The target was a PIN domain-containing protein from Nocardia.

Target sequence: MILYLDASAIVTETTGRPPARALSAYMKRNLSARLATSVIGFVESVRGCADYGDYPGLMRDLDNRYAKIPVTDRICDLATYLPRRMKSADAIHLASAMQLERELLALVTYDDQMADVAHQLGLPVAMPGKE

Starting nanobody, numbered sequentially along the chain: QVQLQESGGGLVQPGGSLRLSCAASGSIVSFNDMGWYRQAPGKQRELVAAILRSGLTLYADSVKGRFTISRDNAKNTVYLQMNSLKPEDTAVYYCTAFRVFTGSEYWGQGTQVTVSS

In silico complex, binder last:
């Protein structure tokens, strides 16, 4: 089983900002799950965390904890078929998570639009501490 | 080292139908998705349809309602049923397979589809 975290979830967990406590509890309940994200999620997370502090070595720490899904032509092609209201980075995340299917325990995100589209596609979504 | 072999292409009149088949040398459940690309002369290739292991399908807008992708895991075969064919569907159609964590794409040799009055 795999938890796919987008950048919004990774930044929340890394910086400890709300709702990080609920996110940490959720992840502890699912310690047997592997973590995954897109290669774009690594970039987004490092840039996003910089708004909140100094995180030396974050890229290496993420590489140790997360399986990294490459952004290929296939992922990009699939992303273009997702609803146009999605931002491009969000579409890449969703296209990547879709490929995990039954191995996907949840797509963990705090982006409402990504969550809405994921629900429409029948993907399991988690937004721990939101709602 | 998976080999993909397309069949079922040919010449058809507008409004006609064709069924493309793609036989894999190995188990197709080992791929996250399989699909069909097409490329007309002088044009960029286009992902036409994809089918995931679960049976979830995605289609280009240009073929929705006319084309149906399906899979038979026991036969290691993927199909593209093409109905209501139009001249703009004329292209070489390639079967493809994809693994998400490696990003590996596998391609067949292609089969020609020609829609002509």
């Amino acid at each position: 089983m795999i938890l796919y975290l987008d950048a919004s979830a990774i930044v929340t967990e890394t910086t400890g900002r709300p709702p990080a406590r609920a996110l940490s509890a959720y992840m502890k309940r699912n310690l047997s799950a592997r973590l995954a994200t897109s290669v774009i999620g690594f970039v987004e997370s490092v840039r996003g965390c910089a708004d909140y502090g100094d995180y030396p070595g974050l890229m290496r720490d993420l590489d140790n904890r997360y399986a990294k899904i490459p952004v290929t032509d296939r992922i990009c092609d699939l992303a273009t078929y997702l609803p146009r209201r999605m931002k491009s980075a969000d579409a890449i995340h969703l296209a990547s998570a879709m490929q995990l299917e039954r191995e996907l325990l949840a797509l963990v995100t705090y982006d409402d639009q990504m969550a809405d589209v994921a629900h429409q596609l029948g993907l399991p979504v988690a937004m721990p501490g939101k709602e | 080292q998976v080999q993909l072999q397309e069949s079922g292409g040919g010449l058809v009149q507008p409004g006609g139908s064709l069924r493309l088949s793609c036989a894999a040398s190995g188990s197709i459940v080992s791929f996250n998705d399989m699909g069909w690309y097409r490329q007309a002369p002088g044009k960029q290739r286009e992902l036409v349809a994809a089918i995931l292991r679960s049976g979830l399908t995605l289609y280009a807008d240009s073929v929705k309602g006319r084309f149906t992708i399906s899979r038979d895991n026991a036969k290691n075969t993927v199909y593209l049923q093409m109905n209501s064919l139009k001249p703009e569907d004329t292209a070489v159609y390639y079967c493809t397979a994809f693994r998400v964590f490696t990003g590996s794409e596998y391609w067949g040799q292609g089969t020609q589809v020609t829609v002509s009055s």

Every structure and effect described here was computed, not measured.

The first mutant combined F98D and G103D in the nanobody's CDR3, and its predicted affinity sank far below that of the starting design. Phe98 had rested against the target's Thr72, Arg74, Ile75 and Gln99, while Gly103 grazed Pro70 and Thr72. The mutant could not be placed reliably. Replacing a ring with a charge may have been costly, but so may crowding the glycine's position.

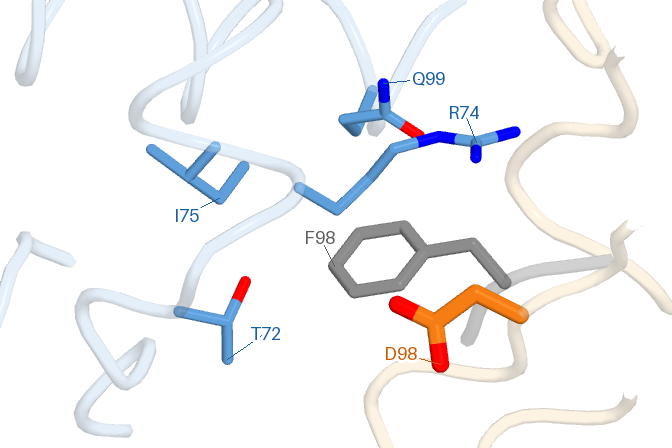
F98D laid onto the earlier pose near Thr72, Arg74, Ile75 and Gln99, with the old side chain gray, the new one orange and target residues blue. In every panel, a dashed line is a polar contact in that particular model; the description keeps to bonds found in a majority of the models.

F98L with V100I, also in CDR3, was predicted to be strongly affinity-reducing. Leu98 kept the target's Thr72 and Arg74 but lost Ile75 and Gln99. Ile100 added Ile75 and Ser96 to valine's contacts with Ile69 and Gln99. Perhaps that extra reach could not make up for the missing ring.

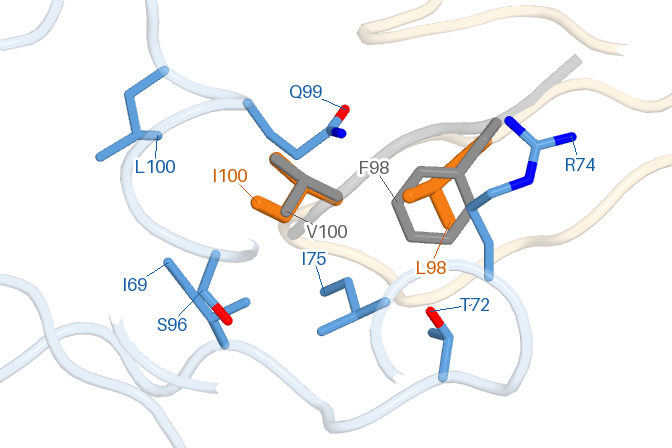
V100I and F98L among the target's Ile69, Thr72, Arg74, Ile75 and Gln99.

R53Y, in CDR2, seemed not to matter for predicted binding. Arg53 had made a salt bridge and a backbone hydrogen bond with Glu101, in a target loop. Tyrosine gave up both and leaned on the target's Arg102, which also gained a hydrogen bond from the backbone of the nanobody's Val29. The exchange apparently balanced out, and the starting sequence remained the working design.

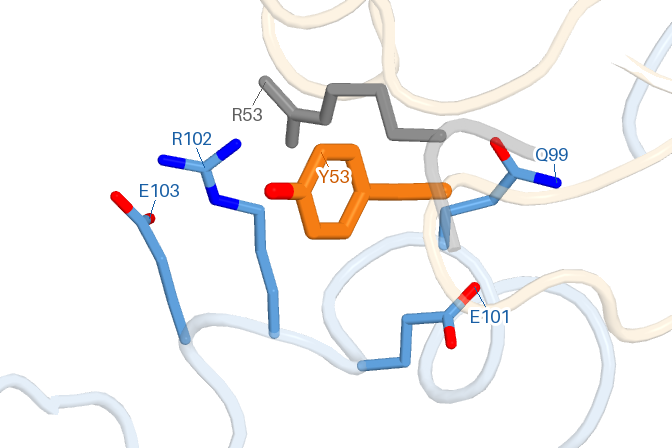
R53Y beside the target's Glu101, Arg102 and Glu103.

With F101M, in CDR3, predicted affinity rose, and this mutant became the working design. Phenylalanine had touched the target's Ile2, Ala36, Ala67, Ile69 and Leu100, whereas methionine engaged only Ile69. Meanwhile, the nanobody's Tyr37 and Leu47 gained contact with the target's Arg74. A flexible side chain may have let the rest of the interface settle better.

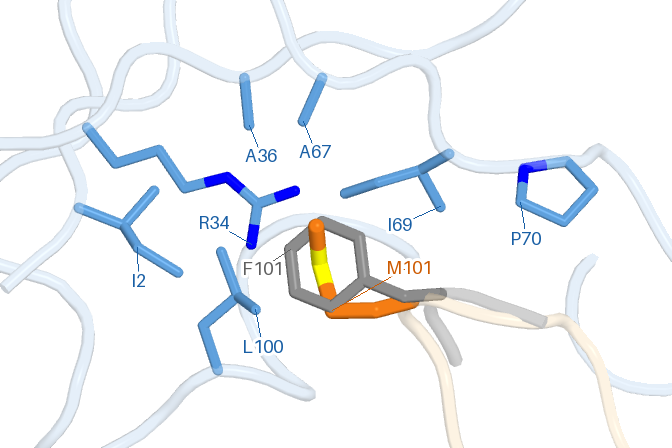
F101M near the target's Ile2, Ala36, Ala67, Ile69 and Leu100.

The mutant pairing V100A with the reversal M101F was classed as strongly affinity-reducing in the prediction. The ring recovered its old contacts, and Ala100 still touched the target's Gln99, but the nanobody's Glu105 lost a salt bridge to the target's Arg74. Undoing a favorable change presumably contributed, and shortening the valine may have added to the loss.

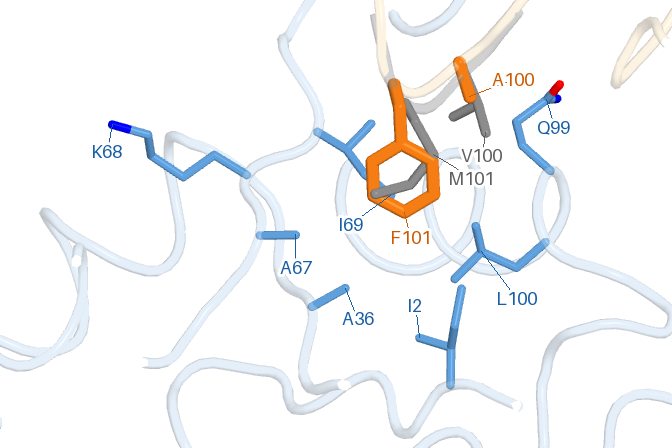
M101F and V100A near the target's Ile2, Ala67, Ile69, Gln99 and Leu100.

L58F in CDR2, together with F98Y in CDR3, seemed to help predicted binding, and both were carried forward. Leu58 had touched only the target's Met98, while phenylalanine also reached Leu78 and Tyr81, covering a hydrophobic patch across two helices. Tyr98 kept the old ring's contacts and added a hydrogen bond to the target's Thr72. Either could explain the gain.

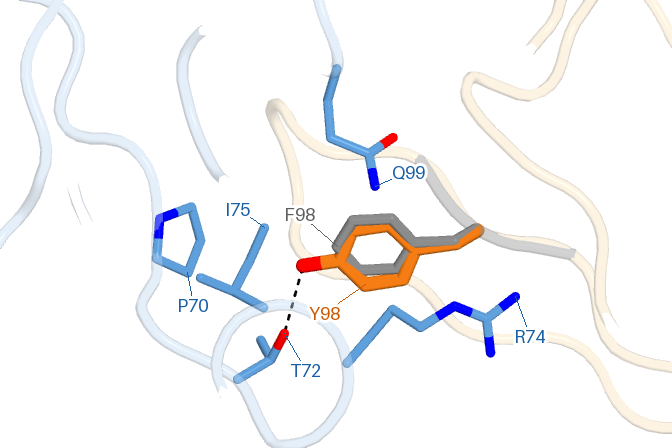
F98Y beside the target's Thr72, Arg74, Ile75 and Gln99.

The F58W mutant's predicted affinity fell below that of the working design. Tryptophan met the same target residues, Leu78, Tyr81 and Met98, but the nanobody's Asp33 and Met101 lost close contact with the target's Gln99 and Leu100, respectively. The larger ring may have nudged the nanobody out of position.

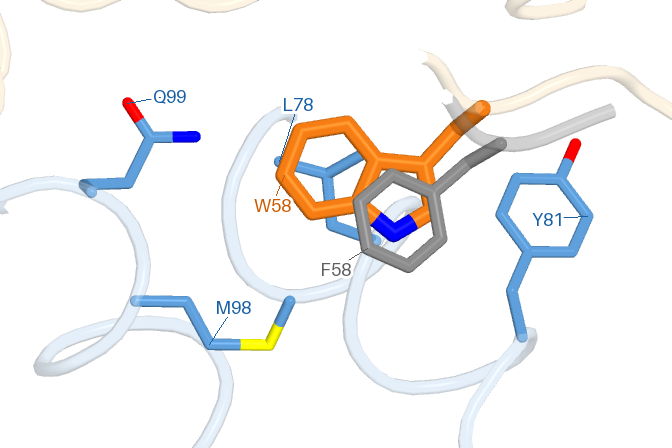
F58W against the target's Leu78, Tyr81 and Met98.

V100K, in CDR3, was predicted to be strongly affinity-reducing. Valine had sat against the target's Gln99, and with lysine no dependable binding arrangement emerged. A long, charged side chain probably fitted poorly so near the target's hydrophobic Ile69, Ile75 and Leu100.

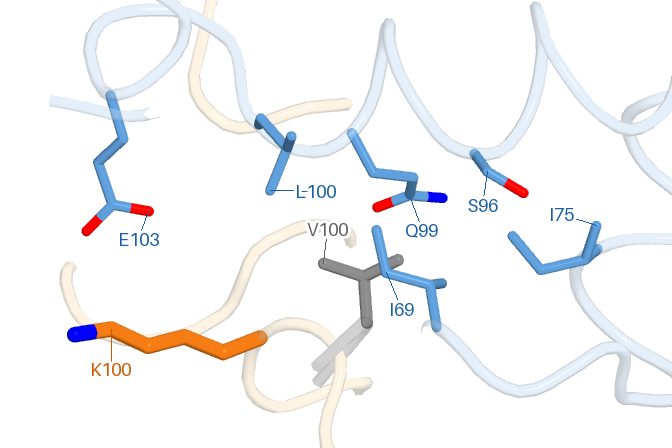
V100K laid onto the earlier pose near the target's Ile69, Ile75, Gln99 and Leu100.

A50P, in CDR2, seemed to make no difference to modelled binding and was not kept. Alanine had brushed the target's Leu78, and proline brushed Tyr81 as well. The nanobody's Arg53 lost salt bridges to the target's Glu101 and Glu103, again suggesting that they were dispensable.

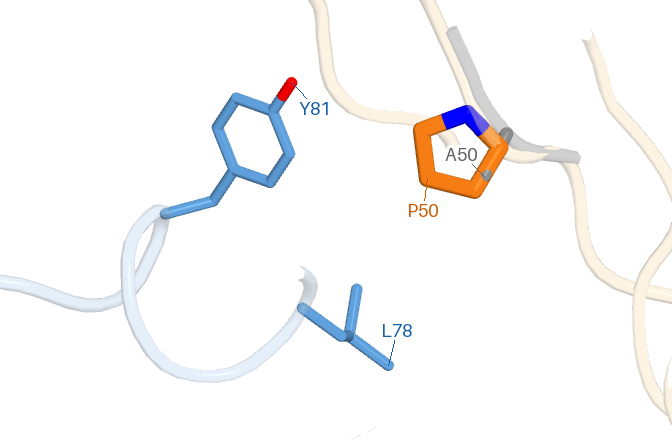
A50P near the target's Leu78 and Tyr81.

With L52I in CDR2 and E105D in CDR3, predicted affinity dropped. Ile52 lay against the target's Glu101 as leucine had, and Asp105 formed a salt bridge with Arg74, which glutamate had only skimmed in the working design. The nanobody's Arg53 lost its bridge to Glu101, but that loss had been tolerated before, so the contacts offered no clear explanation.

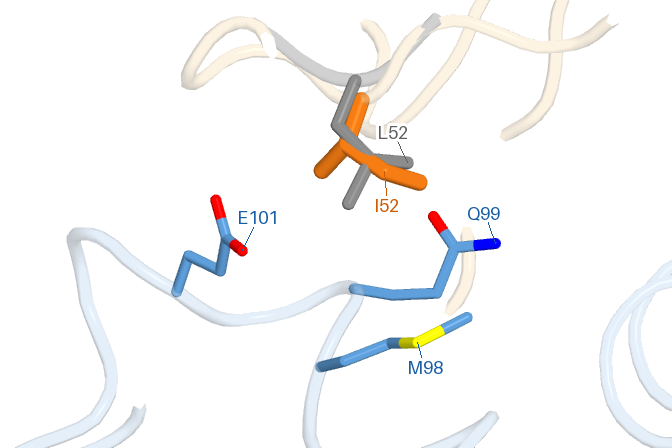
L52I beside the target's Met98, Gln99 and Glu101.

G35V, in CDR1, came out as affinity-reducing in the prediction. Valine pressed on the target's Arg74, which glycine had scarcely reached. However, the nanobody's framework Leu47 lost its contacts with the target's Asp77 and Leu78 and its backbone hydrogen bond to Tyr81. The added bulk may have pushed the framework off that helix.

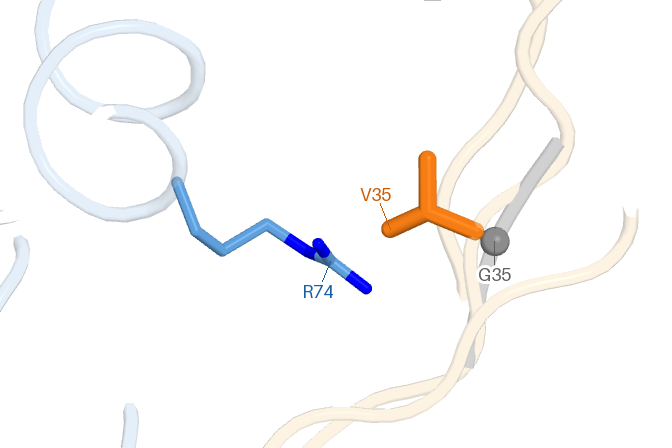
G35V beside the target's Arg74.

L52Y with S54T, both in CDR2, seemed to hurt predicted binding badly. Tyr52 extended beyond the target's Glu101 to Leu78, Met98 and Gln99. Thr54 kept one hydrogen bond to Glu101 but lost the one serine had made through its backbone, and the nanobody's Met101 parted from the target's Leu100. The loop may have had too little room for the larger pair.

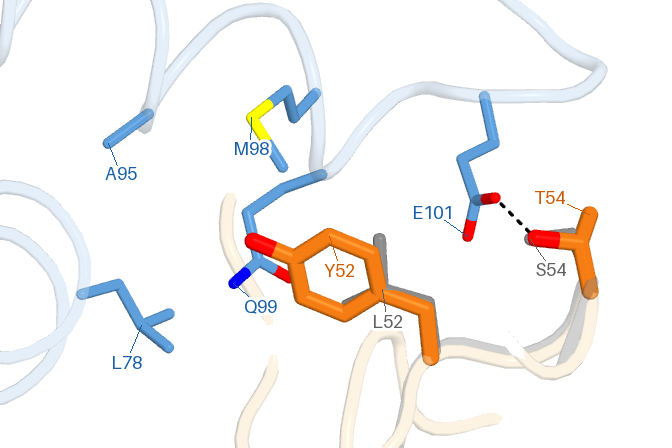
L52Y and S54T near the target's Leu78, Met98, Gln99 and Glu101.

The mutant carrying V100A and T102S, in CDR3, had a predicted affinity below the working design's. Ala100 still touched the target's Gln99, and Ser102, like threonine, only grazed Pro70. The contacts did not explain the decline, although both side chains had lost nonpolar surface.

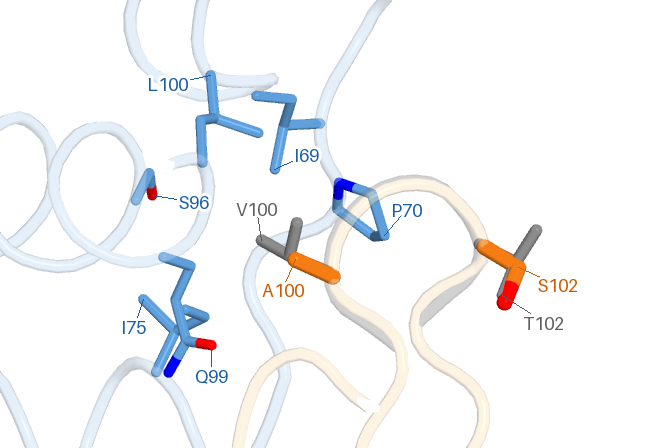
V100A and T102S near the target's Ile69, Pro70, Gln99 and Leu100.

D33Q in CDR1, with T102M in CDR3, was predicted to be strongly affinity-reducing. Asp33 had bridged to the target's Arg74 and hydrogen-bonded to Gln99, and glutamine kept only the latter bond. The nanobody's Thr96 also lost its hydrogen bond to Arg74, although Tyr37 gained one. Met102 remained at the fringe by the target's Pro70, so disruption around Arg74 was the likelier cause.

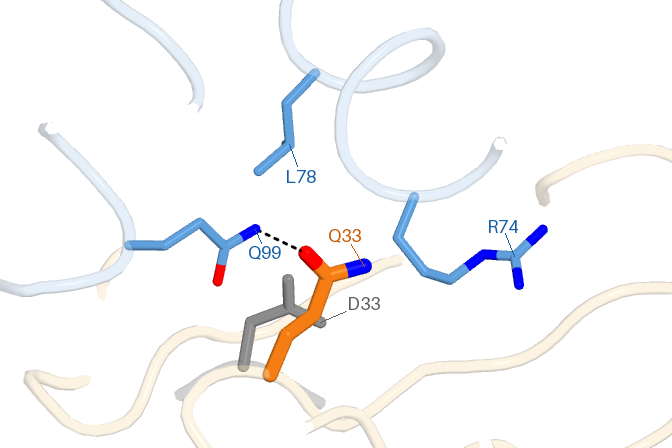
D33Q near the target's Arg74, Leu78 and Gln99.

Y59L in CDR2, with T96S in CDR3, seemed not to affect predicted binding, and neither was retained. Position 59 had little contact with the target's Tyr81 before or after. Ser96 preserved threonine's hydrogen bond to the target's Arg74, suggesting that the hydroxyl mattered more than the methyl group.

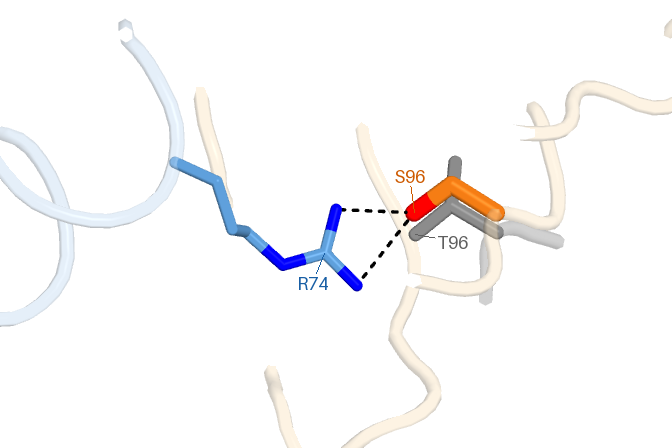
T96S beside the target's Arg74.

With D33S in CDR1 and Y59F in CDR2, predicted affinity rose, and the mutant became the working design. Serine gave up the salt bridge but hydrogen-bonded to both Arg74 and Gln99 on the target, so a small neutral residue apparently sufficed. The nanobody's Val100 gained contact with the target's Leu100, and Glu105 with Arg74. Phe59 stayed marginal at the target's Tyr81, though its contribution could not be separated out.

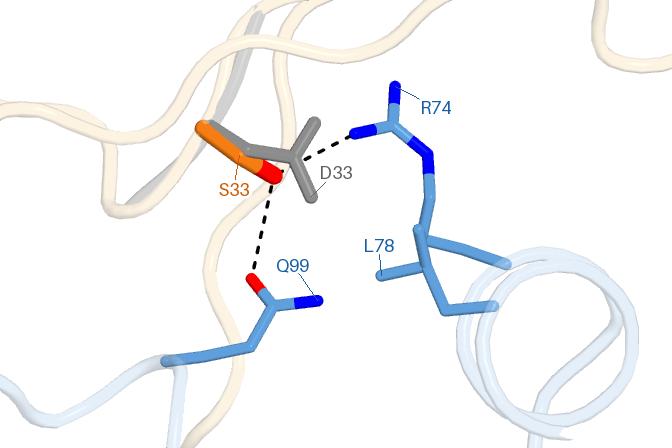
D33S near the target's Arg74, Leu78 and Gln99.

A50G with F58W, both in CDR2, was classed as affinity-reducing in the prediction. Glycine lost alanine's light touch on the target's Arg74 and Leu78, and Trp58 kept Leu78 and Tyr81 but lost Met98. The nanobody's Ser33 and Leu47 lost hydrogen bonds to the target's Arg74 and Tyr81, respectively. Trimming position 50 apparently did not rescue the larger ring.

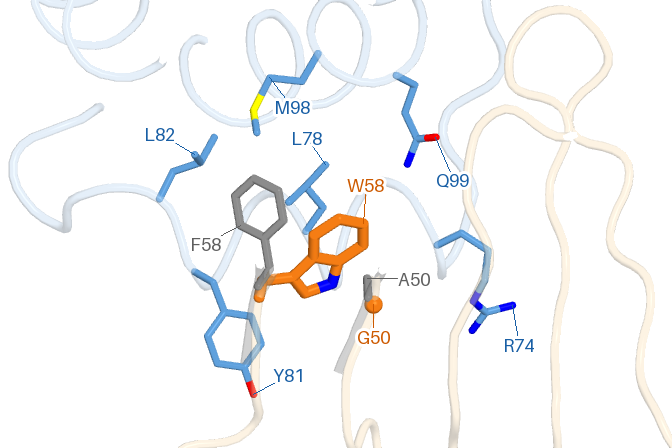
F58W and A50G near the target's Arg74, Leu78, Tyr81 and Met98.

S33N in CDR1, with G103T in CDR3, seemed to hurt predicted binding severely. Ser33 had linked the target's Arg74 and Gln99, and Gly103 had lain lightly against Pro70 and Thr72. The mutant gave no trustworthy complex. Either larger side chain may have crowded the interface, and the earlier replacement of Gly103 had accompanied the same result.

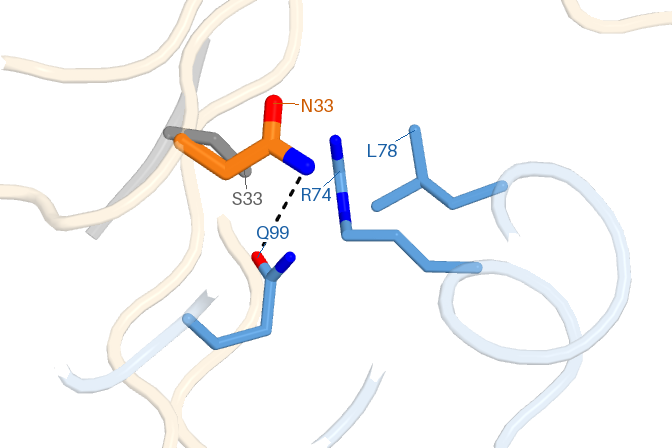
S33N near the target's Arg74, Leu78 and Gln99.

The best design therefore carried D33S, L58F, Y59F, F98Y and F101M, and its predicted binding was far better than at the start.

Final sequence: QVQLQESGGGLVQPGGSLRLSCAASGSIVSFNSMGWYRQAPGKQRELVAAILRSGLTFFADSVKGRFTISRDNAKNTVYLQMNSLKPEDTAVYYCTAYRVMTGSEYWGQGTQVTVSS

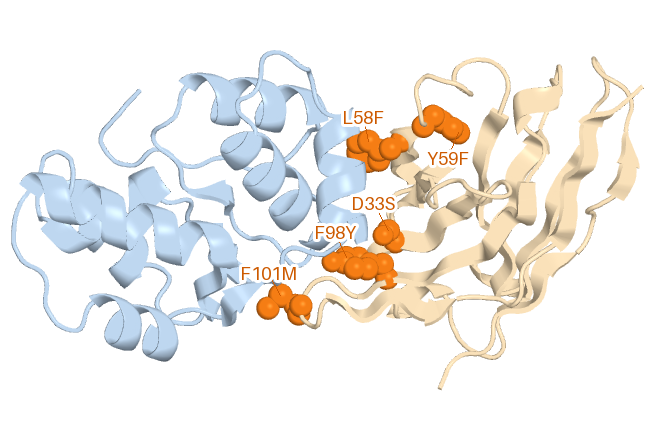
The whole final complex, with the target pale blue, the nanobody pale orange and side chains that differ from the start as orange spheres.

What the predictions favored was a close fit around the target's Arg74 and Gln99. The nanobody served these with a small polar residue at 33, a hydroxyl at 96 and an aromatic ring at 98, where tyrosine also bonded to the target's Thr72. Beside them, the preferred residues were valine at 100 and flexible methionine at 101, the latter against the target's Ile69 and Leu100. Phenylalanine at 58 suited the target's patch of Leu78, Tyr81 and Met98. Framework Tyr37, Leu47 and Asp61, never varied, engaged the target's Asp77, Tyr81 and Arg84, while the nanobody's Leu52 and Ser54 held its Glu101.

The predictions argued against lysine at 100, tryptophan at 58 and valine at 35. Less directly, because the changes came in pairs, they discouraged removing the ring at 98, placing an amide at 33, enlarging 52 and 54, or replacing Gly103. Extra contacts at one position were no guarantee of better predicted binding, particularly when they cost contacts elsewhere.